# A nanobody against rose SKP1-like protein 1A

The target is SKP1-like protein 1A from Rosa, possibly a single domain of it: MSIVFKLKSSDNETFEVEEAAALLSETIKSSSSTEITVPNVKAEILGKVVEWCNKHAESEGTKDQLIKEWDAEFVSVDQHVLFKLITAADYLQIKELVDQLTQRVGDMIKAKTFKTVEMTYPMFNVEREVQEELKSLGF

The starting binder is a nanobody of 117 residues: EVQLVESGGGLVQPGGSLRLSCVGSGRTLSTYLVGWYRQAPGQEPEFLARILPSGFTIYADSVKGRFTISRDLAKSTVYLQMDYLKPEDTAVYYCNAFDTDLDDDAWGQGTQVTVSS

This is the structural model for those sequences.
Amino acid sequence: MSIVFKLKSSDNETFEVEEAAALLSETIKSSSSTEITVPNVKAEILGKVVEWCNKHAESEGTKDQLIKEWDAEFVSVDQHVLFKLITAADYLQIKELVDQLTQRVGDMIKAKTFKTVEMTYPMFNVEREVQEELKSLGF
Amino acid sequence: EVQLVESGGGLVQPGGSLRLSCVGSGRTLSTYLVGWYRQAPGQEPEFLARILPSGFTIYADSVKGRFTISRDLAKSTVYLQMDYLKPEDTAVYYCNAFDTDLDDDAWGQGTQVTVSS
Repeated sequence: MSIVFKLKSSDNETFEVEEAAALLSETIKSSSSTEITVPNVKAEILGKVVEWCNKHAESEGTKDQLIKEWDAEFVSVDQHVLFKLITAADYLQIKELVDQLTQRVGDMIKAKTFKTVEMTYPMFNVEREVQEELKSLGF
Repeated sequence: EVQLVESGGGLVQPGGSLRLSCVGSGRTLSTYLVGWYRQAPGQEPEFLARILPSGFTIYADSVKGRFTISRDLAKSTVYLQMDYLKPEDTAVYYCNAFDTDLDDDAWGQGTQVTVSS
């Protein structure tokens, strides 16, 4: 009776998604198939997107406080995970999710928390030392 | 692993323009999220822009409307067009390629942009 969609991650994990949640995706809406492979998105990330879709399908799009708090928790992830989620949401054309994730990027930039990327990339530390040496020489 | 080389930096007067290039080799850029960052002396790195495999773009508010990220996948190149440059845009500019499958970043060595009269 109800249609079930199968979403396949790039590492070959399959997620069964009920029609109401699946059709939040314009990519799935326009597909002639109920089986969709999502490229470049591993199971962990695809699972998070499916969870978001399920949450928003059951709420019928209501904007109550509990959904807003859930969404705030959902986007409270590190910036690599955030970009992985944006990639998945963009491929699946889930506009509300893309908007939420993109807003989170903007919020992190304004709060100056997005700049912590150097802590995970040693080249920035080397470049900073080079920049400080140039400054001490009058550049 | 993808290798990145930035170019196109230099000295430019305020109000001028530059186009930075980030050339990838080793692997195609088609599946990477490619972005631009900059770091001025004594400052933390600043995110500027990123282009997704689909072509979707994200910009920091500080450069929106002045900077444009684009790509030519056939040349394995991502560009940053920088217009209406200001002295505060002076920095070393880095491109970054993020591979969501490998969960790893590649960084170029950087290209210096100096905006001074």

The site is mostly helical. The nanobody's CDR1, CDR2 and CDR3 loops gather around the target's Phe83. CDR2 extends across the target's Ile86, Asp90 and Val98, while CDR3 meets His80, Lys84 and the loop residues Asn40 and Lys42. The binder's framework rests against the target's Ile109 and Phe114.

Every structure here, and every gain, loss or tie in binding, is a computational estimate rather than a measurement. Numbering is sequential along each chain and follows no antibody scheme. Each variant swaps binder residues in the parent sequence, meaning the best design so far.

## The CDR3 aspartates and positions 33 and 56

Q: How should a variant with Asp103 to Trp and Asp105 to Ser, both in CDR3, rank against the parent sequence?

A: Far below it in predicted binding, so both aspartates stay. In the parent, Asp103 forms a salt bridge with the target's Lys84, and Asp105 hydrogen bonds to its His80. The variant cannot be placed reliably on the target. Removing these carboxylates plausibly costs CDR3 its polar anchorage, though we cannot divide the blame between the swaps.

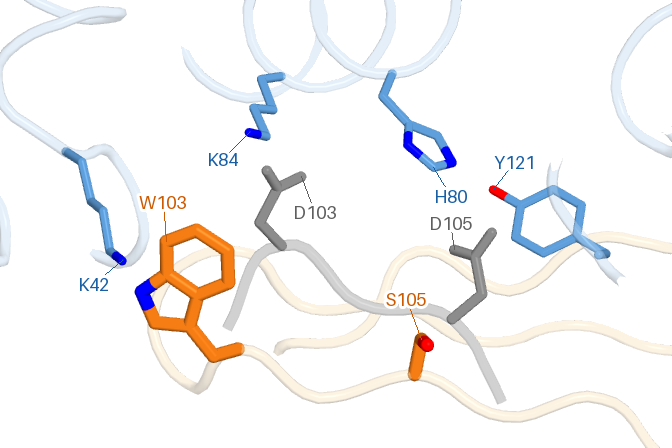
Asp103 to Trp and Asp105 to Ser, laid onto the earlier pose near the target's Lys42, His80, Lys84 and Tyr121, with old side chains gray, new ones orange and target residues blue. Throughout, dashed lines are the polar contacts of just the one model drawn; a bond that most other predictions lack is treated as absent in the text.

Q: Does Leu33 to Pro, in CDR1, affect how the nanobody binds?

A: It seems to: predicted binding weakens sharply, and the swap is dropped. Leu33 lies against the target's Phe83, whereas the proline variant has no dependable modelled position. Proline restricts the backbone and lacks an amide hydrogen, so it may distort the loop as well as disturb that contact.

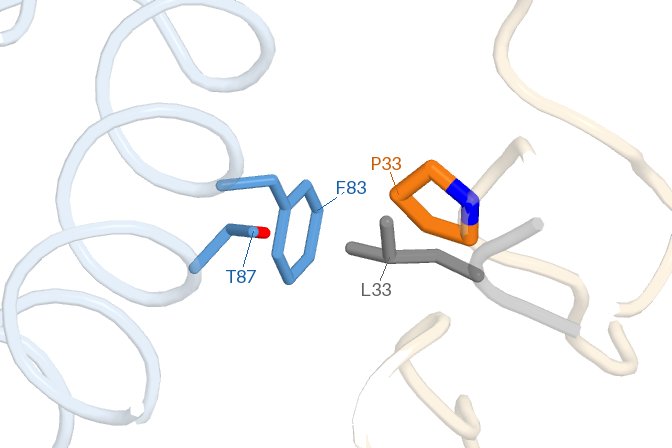
Leu33 to Pro, with the target's Phe83 and Thr87.

Q: Would you expect Phe56 to Tyr in CDR2, together with Asp105 to Tyr, to destabilise the complex?

A: Yes, the complex is predicted to be less stable, and the parent stands. Phe56 touches the target's Asp90 and Val98, and Asp105 bonds to its His80. Where the variant sits is uncertain. An added hydroxyl at 56 or a bulky ring at 105 could each be responsible.

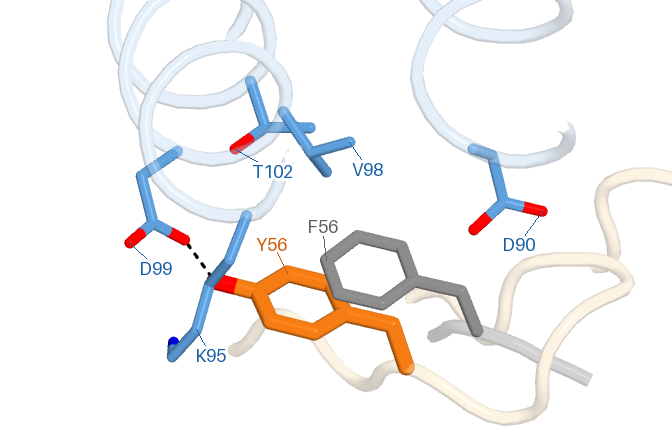
Phe56 to Tyr, with the target's Asp90, Lys95, Val98, Asp99 and Thr102.

## The surface from Phe83 to Asp90

Q: In your view, does Leu52 to Phe, in CDR2, make the binder stick better?

A: Yes, it improves predicted binding, and this variant becomes the parent sequence. Leu52 touches the target's Ile86 and Asp90; Phe52 keeps Ile86 and trades Asp90 for Phe83. Nearby, the binder's Phe56 picks up Ile86, while its Ile58 lets go of Phe83 and Ile86. The larger ring probably covers this hydrophobic patch more effectively.

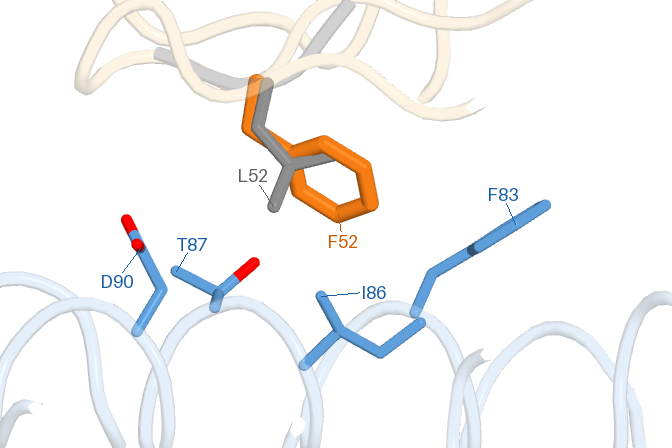
Leu52 to Phe, with the target's Phe83, Ile86, Thr87 and Asp90.

Q: Does Leu33 to Glu represent an improvement?

A: No, it is a predicted regression, so Leu33 remains. Glutamate exchanges the contact with the target's Phe83 for a hydrogen bond to Thr87, and the binder shifts. Its Phe98 leaves Phe83, and the links from Asp103 to Lys84 and from Asp105 to His80 both break. A charge beside the aromatic ring appears to cost more than the new bond repays.

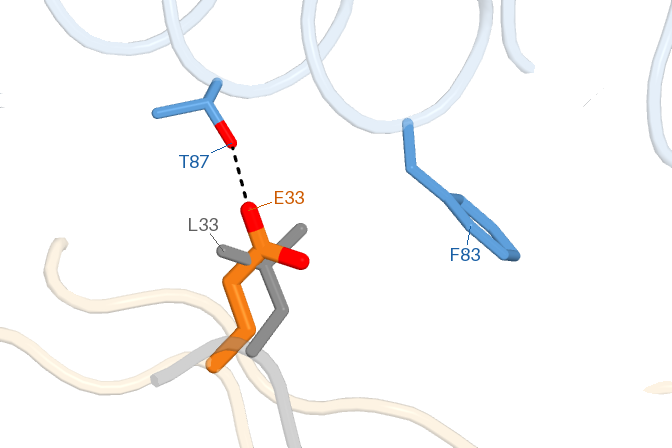
Leu33 to Glu, with the target's Phe83 and Thr87.

Q: Would Leu33 to His, combined with Phe56 to Met, hurt binding?

A: Yes, it is predicted to hurt badly, and neither swap is kept. The parent has Leu33 on the target's Phe83 and Phe56 on its Ile86, Asp90 and Val98. The variant yields no trustworthy arrangement, so contacts cannot tell us whether the polar histidine ring or the flexible methionine matters more.

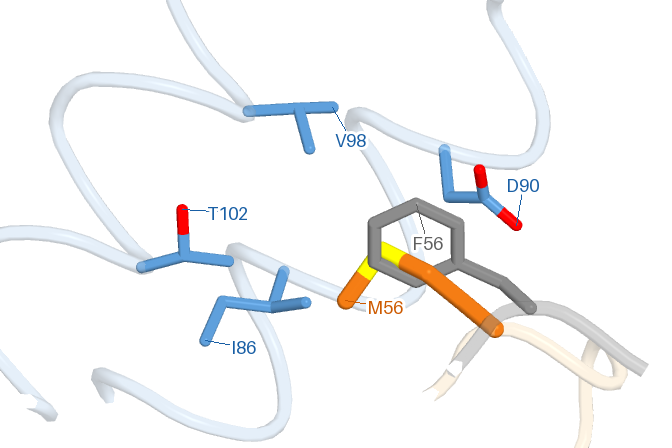
Phe56 to Met, with the target's Ile86, Asp90, Val98 and Thr102.

Q: Where should Ser54 to Arg, in CDR2, rank against the parent sequence?

A: Above it in predicted binding, so Arg54 is carried forward. Serine offers a hydrogen bond to the target's Asp90. Arginine forms a salt bridge with that residue, hydrogen bonds to its backbone and lies along both Asp90 and Tyr91. The binder's Pro53 also gains contact with the target's Thr87. A long, positive side chain seems well matched to an acid with an aromatic neighbour.

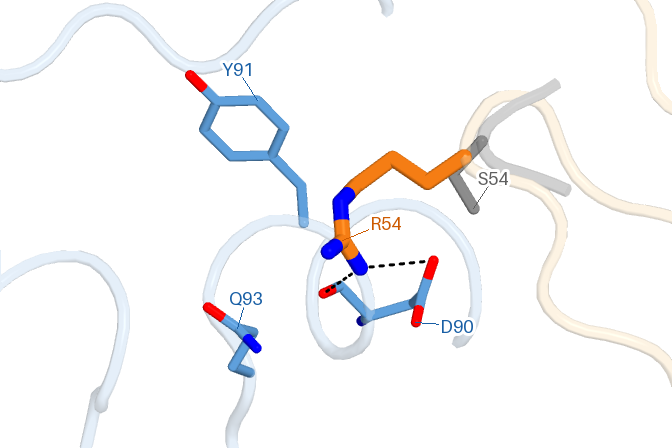
Ser54 to Arg, with the target's Asp90, Tyr91 and Gln93.

Q: Tell me, does pairing Leu33 to Thr with Phe56 to Leu affect binding?

A: It appears so: predicted binding improves, and both swaps join the parent sequence. Thr33 keeps the contact with the target's Phe83, and Leu56 keeps Asp90 and Val98 while giving up Ile86. The binder's Ile58 now reaches the target's Thr102, and its Asp101 gains a hydrogen bond to Ser10 and contact with Asn40, although its Phe52 loses a contact with Thr87. Smaller side chains may let the loops settle better, but this comparison cannot credit either swap alone.

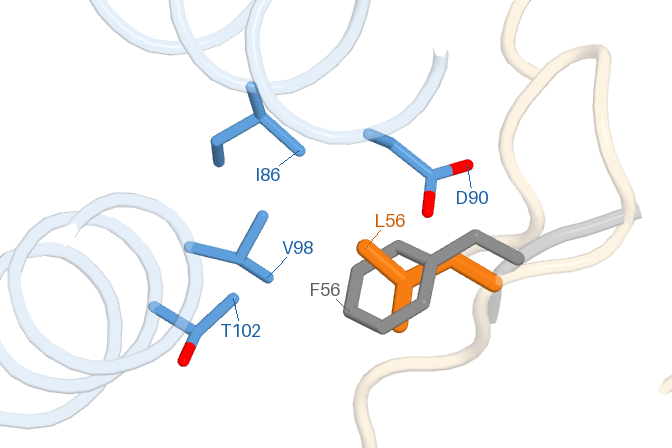
Phe56 to Leu, with the target's Ile86, Asp90, Val98 and Thr102.

## CDR3 beside Lys84

Q: Would you expect Thr100 to Ser, in CDR3, to destabilise the complex?

A: No, predicted stability stays about the same, and the parent keeps Thr100. Both residues touch the target's Lys84. Serine adds a hydrogen bond to the backbone of the target's Asn40, with no evident benefit, perhaps because water can satisfy these groups equally well.

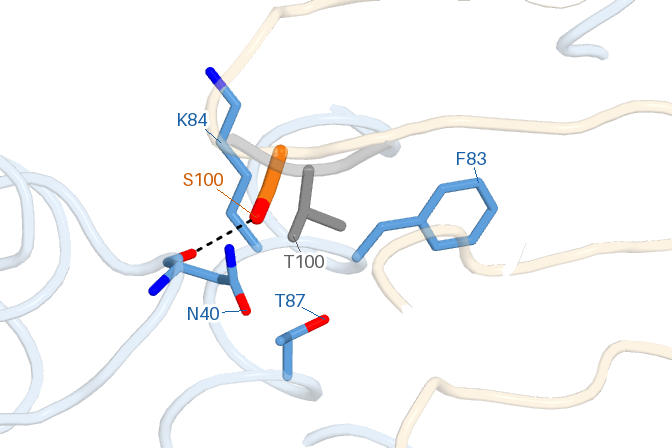
Thr100 to Ser, with the target's Asn40, Phe83, Lys84 and Thr87.

Q: What about Thr100 to Ala: does that make the binder stick better?

A: No, predicted binding stays roughly where it is, and the parent is unchanged. Alanine still touches the target's Lys84, though the binder's Pro53 loses Thr87. With threonine, serine and alanine all comparable, the hydroxyl looks dispensable.

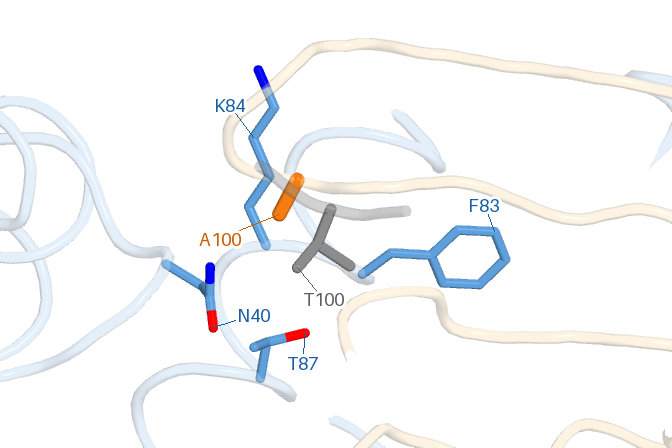
Thr100 to Ala, with the target's Asn40, Phe83, Lys84 and Thr87.

## CDR2 beside Asp90 and Val98

Q: Is Leu56 to Asp an improvement?

A: No, it is a large predicted regression, and it is discarded. Leu56 rests against the target's Asp90 and Val98, while the variant has no clear seat on the target. Aspartate would put a negative charge beside another acid and a hydrophobic side chain, which probably suits neither.

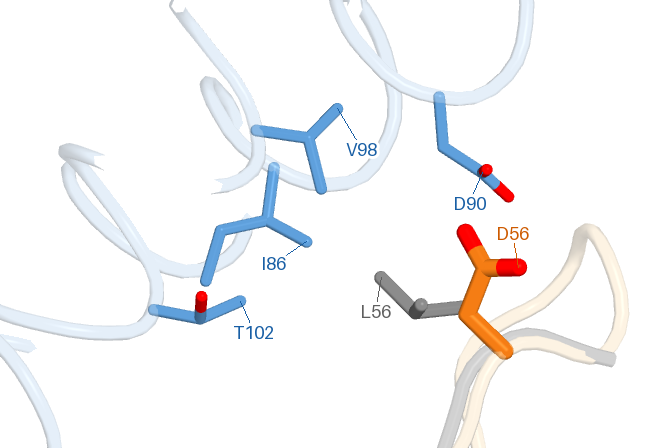
Leu56 to Asp, laid onto the earlier pose near the target's Ile86, Asp90, Val98 and Thr102.

Q: Would Arg54 to Lys, together with Leu56 to Thr, hurt binding?

A: Yes, it is predicted to hurt a great deal, so the parent stands. Like arginine, Lys54 lies against the target's Asp90 and Tyr91, and its backbone hydrogen bonds to Asp90. Thr56 also bonds to Asp90 but loses Val98. The binder moves, parting its Thr33 from the target's Phe83, Pro53 from Thr87 and Phe98 from Lys84. The added hydrogen bonds apparently cannot replace the lost packing, though neither swap is tested alone.

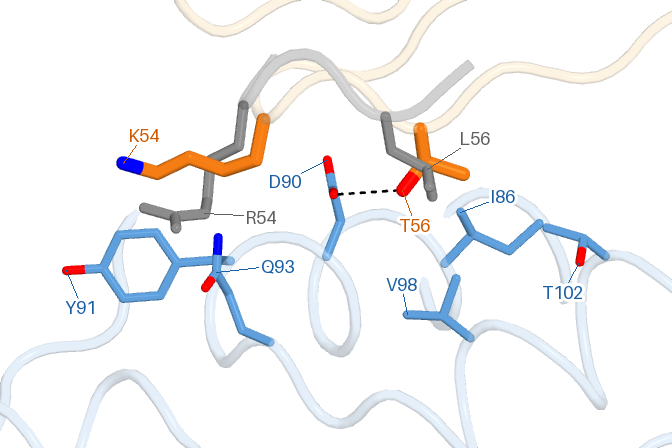
Arg54 to Lys and Leu56 to Thr, with the target's Ile86, Asp90, Tyr91, Gln93, Val98 and Thr102.

## CDR3 against the target's loops

Q: How should Asp101 to Gly, in CDR3, rank against the parent sequence?

A: About level in predicted binding, so Asp101 stays. Glycine gives up the hydrogen bond to the target's Ser10 and the contact with Asn40, but preserves the backbone hydrogen bond to Lys42. The aspartate side chain therefore seems to contribute little.

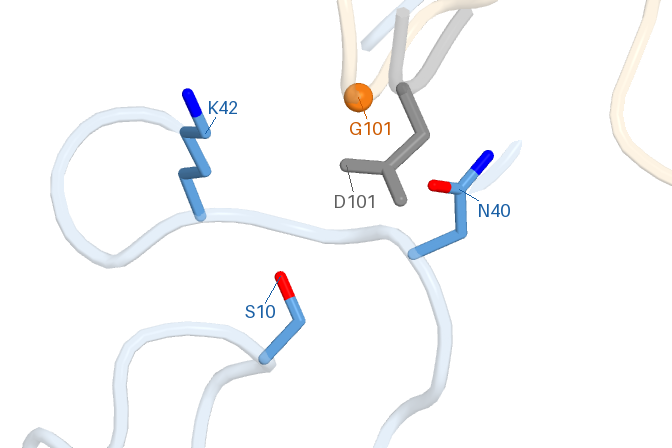
Asp101 to Gly, with the target's Ser10, Asn40 and Lys42.

Q: Does Asp101 to Pro affect binding?

A: It doesn't appear to: the prediction is much the same, and the parent is retained. Proline loses the target's Ser10 but keeps Asn40 and the backbone bond to Lys42. Flexible glycine and rigid proline both preserve that bond, suggesting that the main chain does the useful work here.

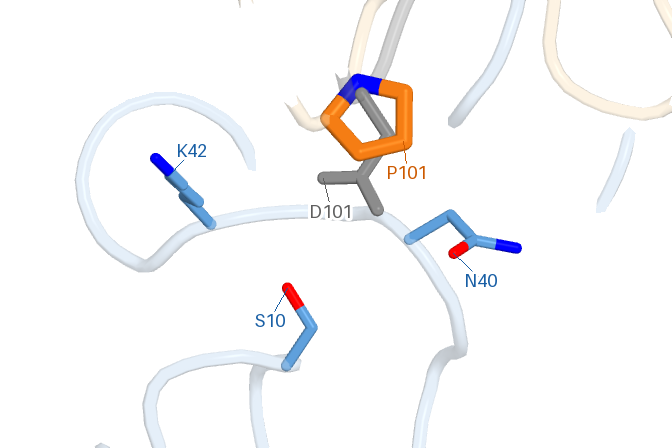
Asp101 to Pro, with the target's Ser10, Asn40 and Lys42.

## Binder positions 98 and 56

Q: Would you expect Phe98 to Arg, in CDR3, to destabilise the complex?

A: Yes, the predicted destabilisation is large, and Phe98 is kept. Its ring nestles against the target's His80, Phe83 and Lys84. Arginine instead forms a salt bridge with the target's Glu118, and the binder shifts, bringing framework residues Tyr37 and Pro45 onto the target's Met119. The binder's Thr33 loses Phe83 and its Asp105 loses His80. The ring probably holds the centre of the interface in register.

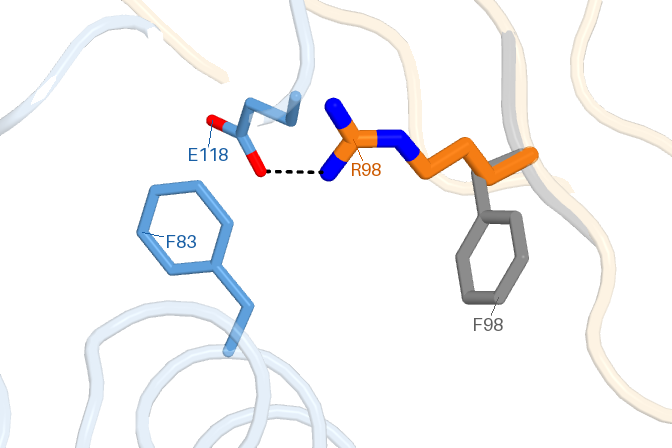
Phe98 to Arg, with the old binder laid onto the new pose and the target's Phe83 and Glu118 drawn.

Q: Does Leu56 to Phe, restoring the starting residue, make the binder stick better?

A: No, it makes predicted binding worse, so Leu56 stays. Phenylalanine keeps the target's Val98 and regains Ile86 but loses Asp90. The binder shifts, and its Ile58 comes away from the target's Thr102. This swap isolates position 56: with Thr33 present, leucine is favored, perhaps because the ring is too bulky. What Thr33 contributes on its own remains unknown.

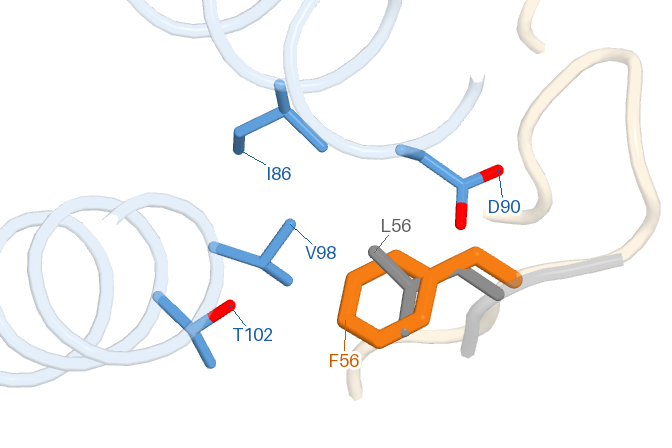
Leu56 to Phe, with the target's Ile86, Asp90, Val98 and Thr102.

## What the target asks of a binder

The best design overall carries Leu33 to Thr, Leu52 to Phe, Ser54 to Arg and Phe56 to Leu. It is predicted to bind far better than the starting nanobody, and its interface is modelled with confidence.

Its sequence is: EVQLVESGGGLVQPGGSLRLSCVGSGRTLSTYTVGWYRQAPGQEPEFLARIFPRGLTIYADSVKGRFTISRDLAKSTVYLQMDYLKPEDTAVYYCNAFDTDLDDDAWGQGTQVTVSS

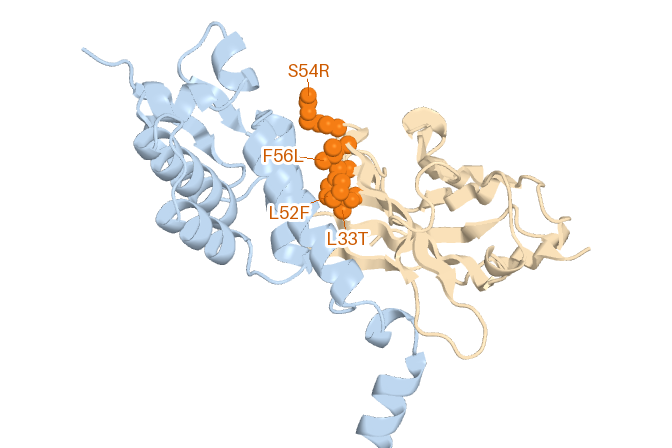
The whole final complex, with the target pale blue, the binder pale orange and the side chains that differ from the start as orange spheres.

The predictions favor close packing around the target's Phe83, with aromatic rings at binder positions 52 and 98 and an uncharged residue such as threonine or leucine at 33. Toward the target's Asp90 and Tyr91 they favor arginine at 54, although the final model shows it lying against those residues without the earlier salt bridge. Beside the target's Val98, they favor a medium-sized hydrophobic leucine at 56.

The binder's Asp103 and Asp105, facing the target's Lys84 and His80, look worth keeping, though neither is swapped alone. Position 100 tolerates the small residues tried, and 101 accepts glycine or proline, with its backbone bond intact.

The predictions disfavor proline or glutamate at 33, aspartate at 56 and arginine at 98. Above all, they warn against gaining a hydrogen bond or salt bridge at the expense of the packing around the target's Phe83 and Val98.